# Side-chain substitutions in a minibinder against ribosomal RNA large subunit methyltransferase H

The binder covers a mostly helical surface of ribosomal RNA large subunit methyltransferase H from Eubacteriales, together with an adjoining loop. This surface mixes leucine and tyrosine side chains with charged glutamates and arginines. All structures and binding changes described here are computed predictions, not measurements.

Target sequence: MNIICISPLKKLDSPYAEAVREYEKRLGRYCKIKLFSTKSAPPWSPAAEILTITSGLAGAPMLSSEEFAARLAQYGLNGQTRLHFILADGPAVSENCLSLSHAQLSQPLLTVLLYEQIYRAFRIIHRHSYHK

Starting 65-residue minibinder: MISDESFAKILNDLIREEVPGSGYRVRIEDGKVYLLNPDGEVVRIFDRDEVMIYTFDFLDYIRSQ

Here is the predicted structure of the unmutated complex.
């Protein structure tokens, strides 16, 4: 599975960039994952599944780590090989969005938390050890 | 590899944004996450790698205090 994360930030500063690199290293055994800025992101593919990621937005659905893992697993079963996560740059709601927290998070923390949740999801899918 | 200092900063930022006003914070030494209550007392110790996997469970523990 190829995962592209798209951030409104031009770059992540330390220590957030360090955390993202650590999760990318750990994720390398499960998927290909890369973070782009909006300006540097590759052109959209019609075949990609697209999810908008937000926080602190009432009305945006929140998934448990188990539910998120099940969704990622279902994409794999449906033959979906490309997944784009768009880190929302504001309160706008798309039809296909997920909130990661009841709290409104800064972009650096939202990015790190997205990576942690993707990592936890693959751990649930492949190991089933500590997914509570 | 992210350093203990760098990861502690991220966790403290998360606590501040996810559980505002809790007064809880962390210190990380030798791969162990020491959770400090508002009085500065260590109330629980976590393995760093486990917190990296189970960040929401870690935050939920703080919320329930």
């Amino acid at each position: 599975m190829n995962i592209i994360c798209i951030s409104p930030l031009k770059k992540l500063d330390s220590p957030y960039a360090e955390a993202v690199r650590e999760y990318e290293k750990r994720l390398g055994r499960y998927c290909k994952i890369k973070l782009f800025s909006t300006k540097s992101a590759p052109p959209w593919s019609p075949a990609a599944e697209i999810l908008t990621i937000t926080s602190g937005l009432a009305g945006a659905p929140m998934l448990s780590s188990e539910e998120f893992a099940a969704r990622l697993a279902q994409y794999g079963l449906n033959g979906q090989t490309r997944l784009h996560f768009i880190l929302a740059d504001g309160p706008a709601v798309s039809e296909n969005c997920l909130s990661l927290s009841h709290a409104q998070l800064s972009q650096p923390l939202l990015t790190v938390l997205l990576y942690e949740q993707i990592y936890r999801a693959f751990r649930i899918i492949h190991r089933h050890s500590y997914h509570k | 590899m992210i350093s203990d200092e760098s990861f502690a900063k991220i966790l403290n930022d998360l606590i501040r944004e996810e559980v505002p006003g809790s007064g809880y914070r962390v210190r990380i030494e030798d791969g162990k996450v020491y959770l400090l209550n508002p009085d500065g007392e260590v109330v629980r110790i976590f393995d760093r790698d486990e917190v990296m996997i189970y960040t929401f469970d870690f935050l939920d523990y703080i919320r329930s205090q």

Each candidate carries one substitution in the binder and is compared with the parent, the best design up to that point.

## 1. F56N

F56N sharply reduces predicted binding. In the parent, Phe56 of binder helix 3 rests against target Leu113 and Gln117; with asparagine, the binder can no longer be placed reliably. A small polar amide is probably a poor substitute for the ring's broad nonpolar surface. Phe56 stays.

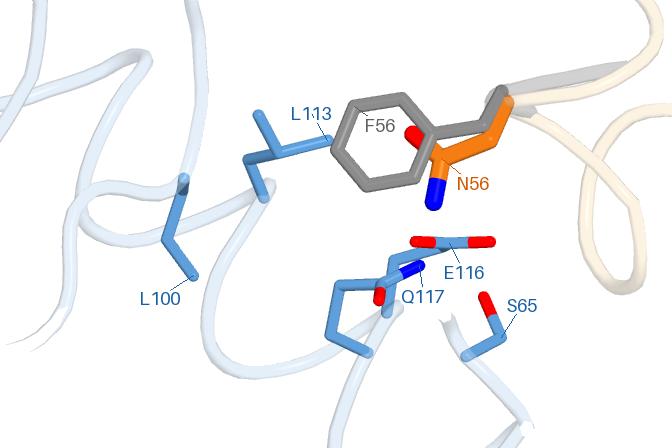
F56N is overlaid on the parent's pose near target Leu113 and Gln117, with the old side chain gray, the new one orange and target residues blue. Each close-up shows one of several predicted models, with close polar atoms joined by dashes; the text follows the consensus of the predictions, so the two can differ.

## 2. K9P

With K9P, predicted binding is essentially unchanged. Lys9 in binder helix 1 lies against target Pro15, whereas proline makes no lasting contact. Elsewhere, binder Thr55 gains a hydrogen bond to target Glu116, while binder Glu17 and Glu18 lose some contact with the target loop. These shifts may offset one another, and the parent is kept.

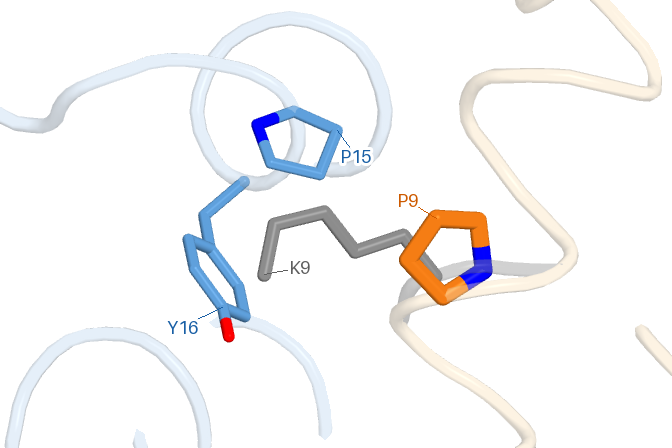
K9P is shown with target Pro15 and Tyr16.

## 3. I10V

Predicted affinity rises with I10V. Both isoleucine and valine at this helix 1 position sit against target Pro15 and Tyr16, so the contacts do not explain the gain. Valine keeps the branched, nonpolar character with one carbon fewer, which may suit a tight space. This candidate becomes the parent.

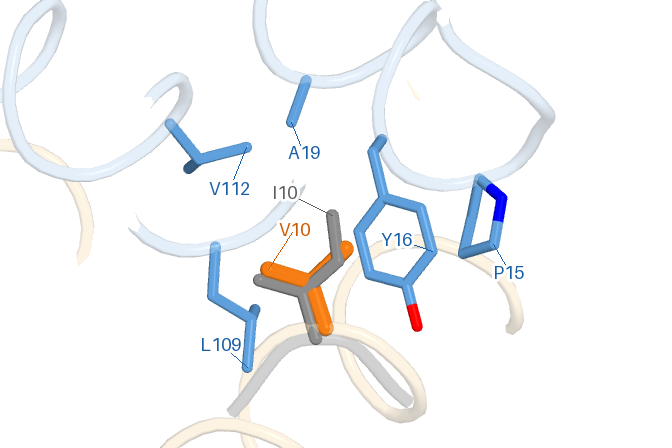
I10V is shown with target Pro15, Tyr16, Ala19, Leu109 and Val112.

## 4. Y54L

The Y54L candidate is a poorer predicted binder. Tyr54, in the loop between binder helices 2 and 3, leans on target Arg120, which leucine only grazes. The backbone of binder Ile53 gains a hydrogen bond to that arginine, but bonds from binder Ser6 to target Glu18 and from the binder Thr55 backbone to target Glu116 disappear. The cost may lie in these shifts as much as in the missing ring. Tyr54 is retained.

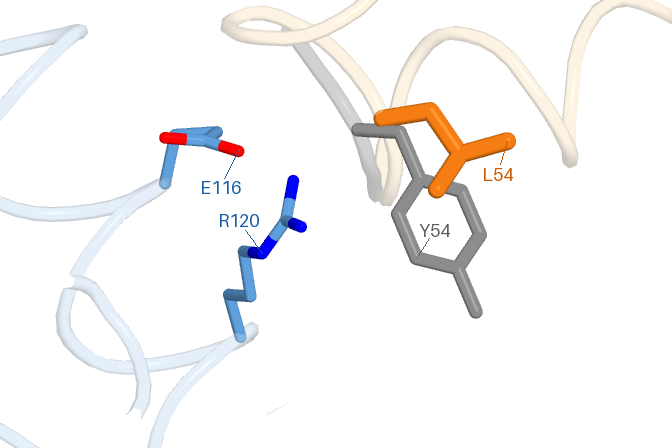
Y54L is shown with target Glu116 and Arg120.

## 5. M52E

Predicted affinity falls steeply with M52E. Met52 in binder helix 2 nestles against target Glu22, Tyr23 and Arg26, and its backbone hydrogen-bonds to Tyr23. The glutamate variant yields no dependable binding arrangement. Although the arginine offers an opposite charge, the site appears to need nonpolar bulk, and target Glu22 could repel a carboxylate. The substitution is dropped.

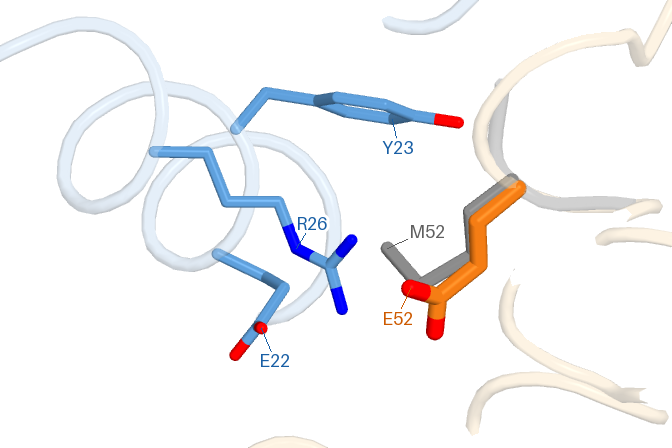
M52E is overlaid on the parent's pose beside target Glu22, Tyr23 and Arg26.

## 6. M52F

M52F improves predicted binding. Phenylalanine keeps methionine's contacts with target Glu22, Tyr23 and Arg26, including the backbone hydrogen bond. Its flat, rigid ring plausibly fits better against the tyrosine and the long arginine side chain.

The binder's N-terminus also shifts. Met1 replaces Ile2 as the backbone partner of target Glu22, the Ser3 backbone bonds to target Glu18, and Ser6 settles against target Pro15. This candidate, carrying I10V/M52F, becomes the parent.

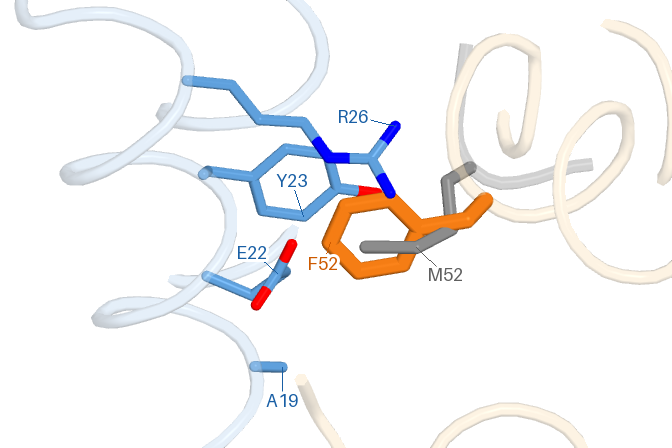
M52F is shown with target Ala19, Glu22, Tyr23 and Arg26.

## 7. Y54L

Made in the I10V/M52F parent, Y54L leaves predicted binding about the same. Leucine gives up the contact with target Arg120, but its backbone hydrogen-bonds to target Glu116. The N-terminus largely reverts to its earlier arrangement, and binder Phe7 meets target Ala19. Since the same substitution is unfavorable in candidate 4, the value of the tyrosine seems to depend on the rest of the design. The parent stands.

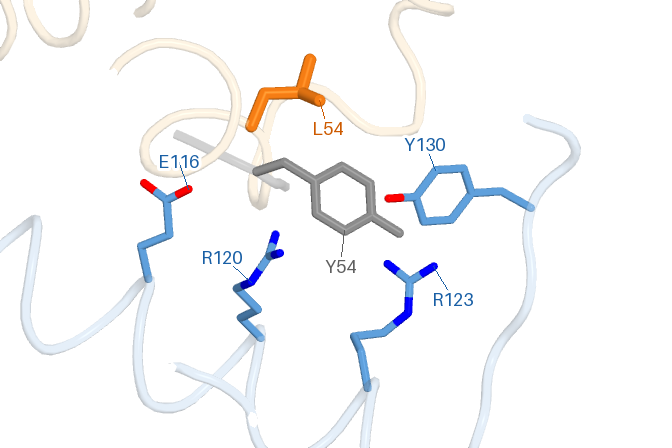
Y54L is shown with target Glu116, Arg120, Arg123 and Tyr130.

## 8. V51I

V51I makes a much poorer predicted binder. Val51 in binder helix 2 has no persistent target contact, and isoleucine merely brushes target Tyr23. The N-terminal contacts rearrange, and binder Ser6 loses its bond to target Glu18, but this hardly explains so large a loss. The extra carbon may disturb the binder's own packing next to Phe52. Val51 stays.

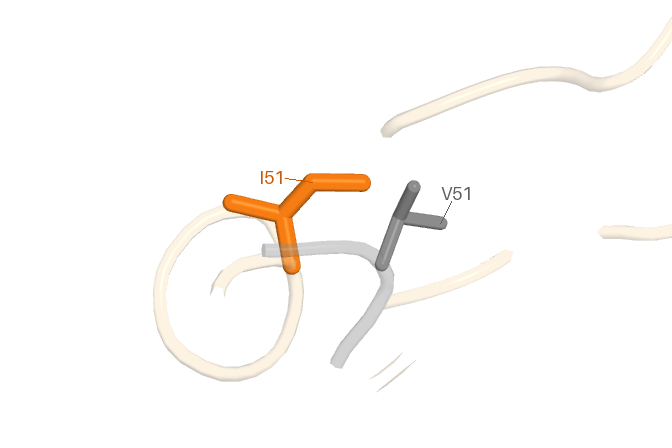
V51I is shown with no target residue close enough to be drawn.

## 9. I2V

Predicted affinity falls with I2V. Ile2, in the binder's N-terminal loop, touches target Glu18 and Ala19. Valine keeps these contacts and also reaches target Glu22, yet the backbone bond from binder Ser3 to target Glu18 is lost. The shorter side chain may seat the terminus less well, and it is not adopted.

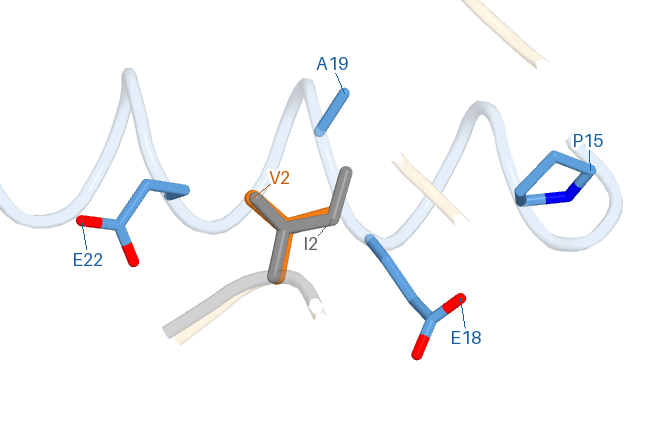
I2V is shown with target Pro15, Glu18, Ala19 and Glu22.

## 10. E17Q

E17Q has no appreciable effect on predicted binding. Glu17 in binder helix 1 hydrogen-bonds to the backbone and side chain of target Ser106 and lies along target Leu105 and Leu109. Glutamine preserves these interactions, though it sits less snugly against the serine. Reach and hydrogen bonding therefore seem to matter more here than charge. The parent is kept.

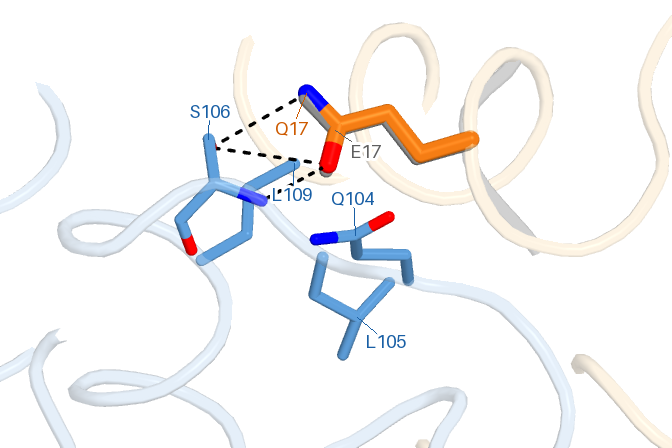
E17Q is shown with target Gln104, Leu105, Ser106 and Leu109.

## 11. K9S

Predicted binding is reduced by K9S. Serine scarcely reaches target Pro15, on which lysine rests, and binder Ser3 loses its backbone bond to target Glu18. Proline also gives up the Pro15 contact in candidate 2, in an earlier parent and without a penalty, so that loss alone is not a sufficient explanation. Lys9 is retained.

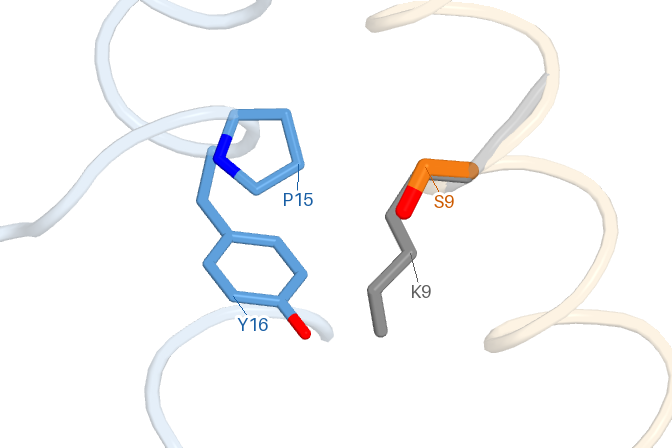
K9S is shown with target Pro15 and Tyr16.

## 12. D57M

D57M causes a large fall in predicted affinity. Asp57 in binder helix 3 forms a salt bridge with target Arg120, whereas the uncharged methionine finds no stable partner on the target. The N-terminal contacts also rearrange, but they do so in candidate 7 at no net cost. The missing charge pair is thus the likelier cause, and Asp57 stays.

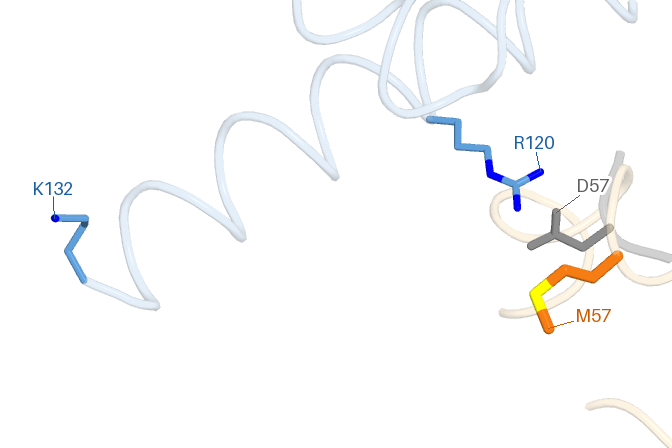
D57M is shown with target Arg120 and Lys132.

## 13. L14F

The L14F candidate is a poorer predicted binder than the parent. Leu14 in binder helix 1 contacts target Leu109, and phenylalanine extends to target Val112 and Leu113 as well, while the N-terminal contacts shift again. Wider contact need not mean a better fit, and the ring may crowd this nonpolar patch. Leu14 is kept.

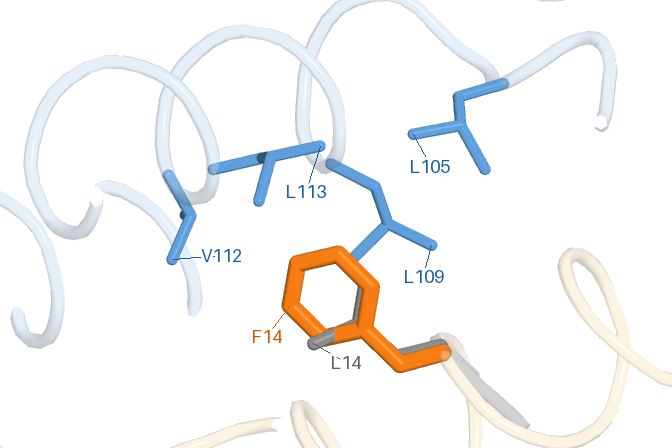
L14F is shown with target Leu105, Leu109, Val112 and Leu113.

## 14. F52L

F52L lowers predicted affinity. Leucine keeps the contacts with target Tyr23 and Arg26 but no longer reaches target Glu22, and neighboring binder Ile53 loses its hold on target Arg123. Together with the methionine and glutamate results, this suggests that the site prefers a large nonpolar side chain, best of all the aromatic one. Phe52 remains.

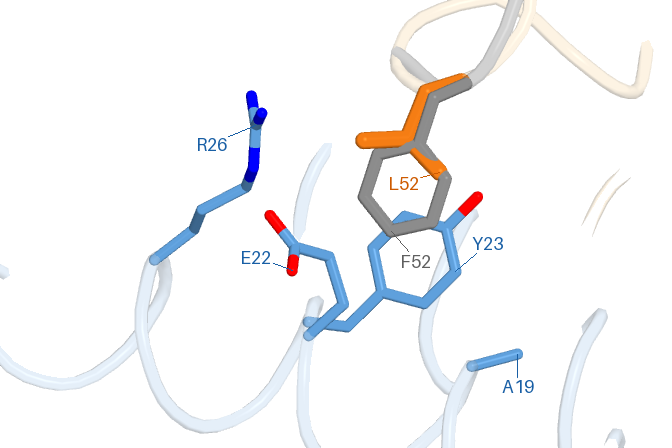
F52L is shown with target Ala19, Glu22, Tyr23 and Arg26.

## 15. V10H

Predicted binding is greatly reduced with V10H. Binder Val10 tucks against target Pro15 and Tyr16, but with histidine the position of the whole binder becomes uncertain. A bulkier, polar ring probably cannot fit there, consistent with the earlier gain on shortening isoleucine to valine. The substitution is discarded.

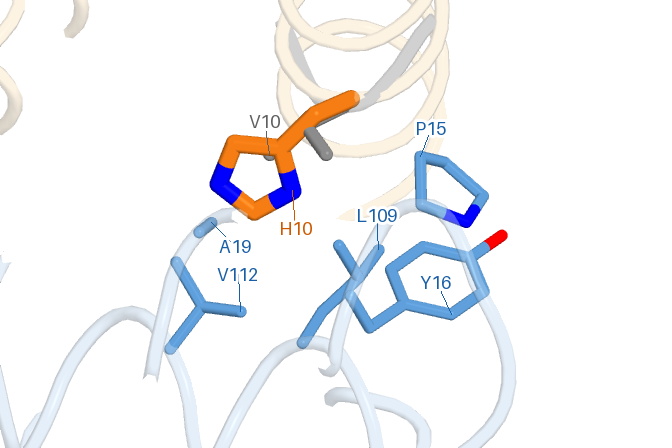
V10H is overlaid on the parent's pose among target Pro15, Tyr16, Ala19, Leu109 and Val112.

## 16. E18D

E18D gives a better predicted binder. Glu18 of binder helix 1 hydrogen-bonds to target Ser101 and touches target Leu105. Aspartate keeps the hydrogen bond, while both it and binder Glu17 lose contact with the leucine. The contacts offer no clear reason for the gain, although a shorter side chain may hold the bond with less flexibility. The substitution is carried forward.

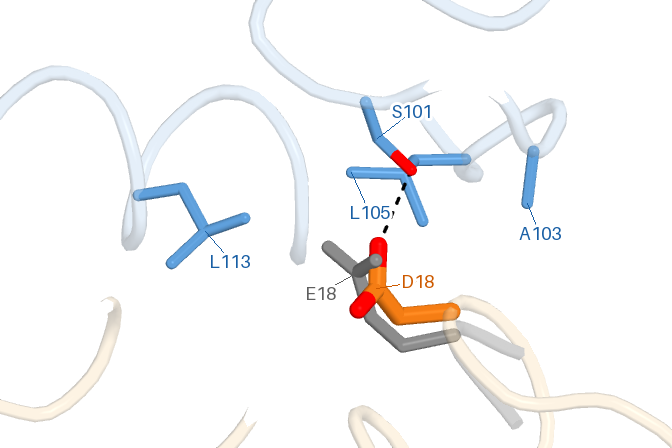
E18D is shown with target Ser101, Ala103, Leu105 and Leu113.

## The resulting design

The best design carries I10V/E18D/M52F. It is a much better predicted binder than the starting sequence, and its interface is modelled with confidence.

Final sequence: MISDESFAKVLNDLIREDVPGSGYRVRIEDGKVYLLNPDGEVVRIFDRDEVFIYTFDFLDYIRSQ

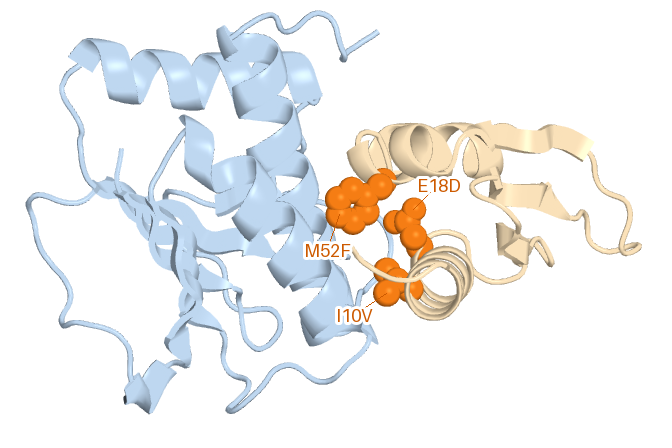
The final complex is shown with the target pale blue, the binder pale orange and the side chains that differ from the start as orange spheres.

## What the predictions favor

The predictions favor nonpolar side chains sized to each site. An aromatic ring suits binder position 52, against target Glu22, Tyr23 and Arg26, and position 56, beside target Gln117. Compact valine suits position 10, against target Pro15 and Tyr16. Leucine is preferred to phenylalanine at position 14, on target Leu109, and isoleucine to valine at position 2, on target Ala19.

Among polar contacts, the predictions favor an acidic side chain at position 57 for target Arg120, aspartate at 18 for target Ser101, and either glutamate or glutamine at 17 for target Ser106. Binder Asp13 and Asp49 also pair with target Tyr16 and Arg26, respectively, but their contributions are untested. Results at positions 9 and 54 are mixed, with no alternative improving on lysine or tyrosine.

The changes to avoid, each with a large predicted cost, are polar or charged side chains at positions 10, 52 and 56, removal of the charge at 57, and added bulk at 51, even though that residue makes almost no contact with the target.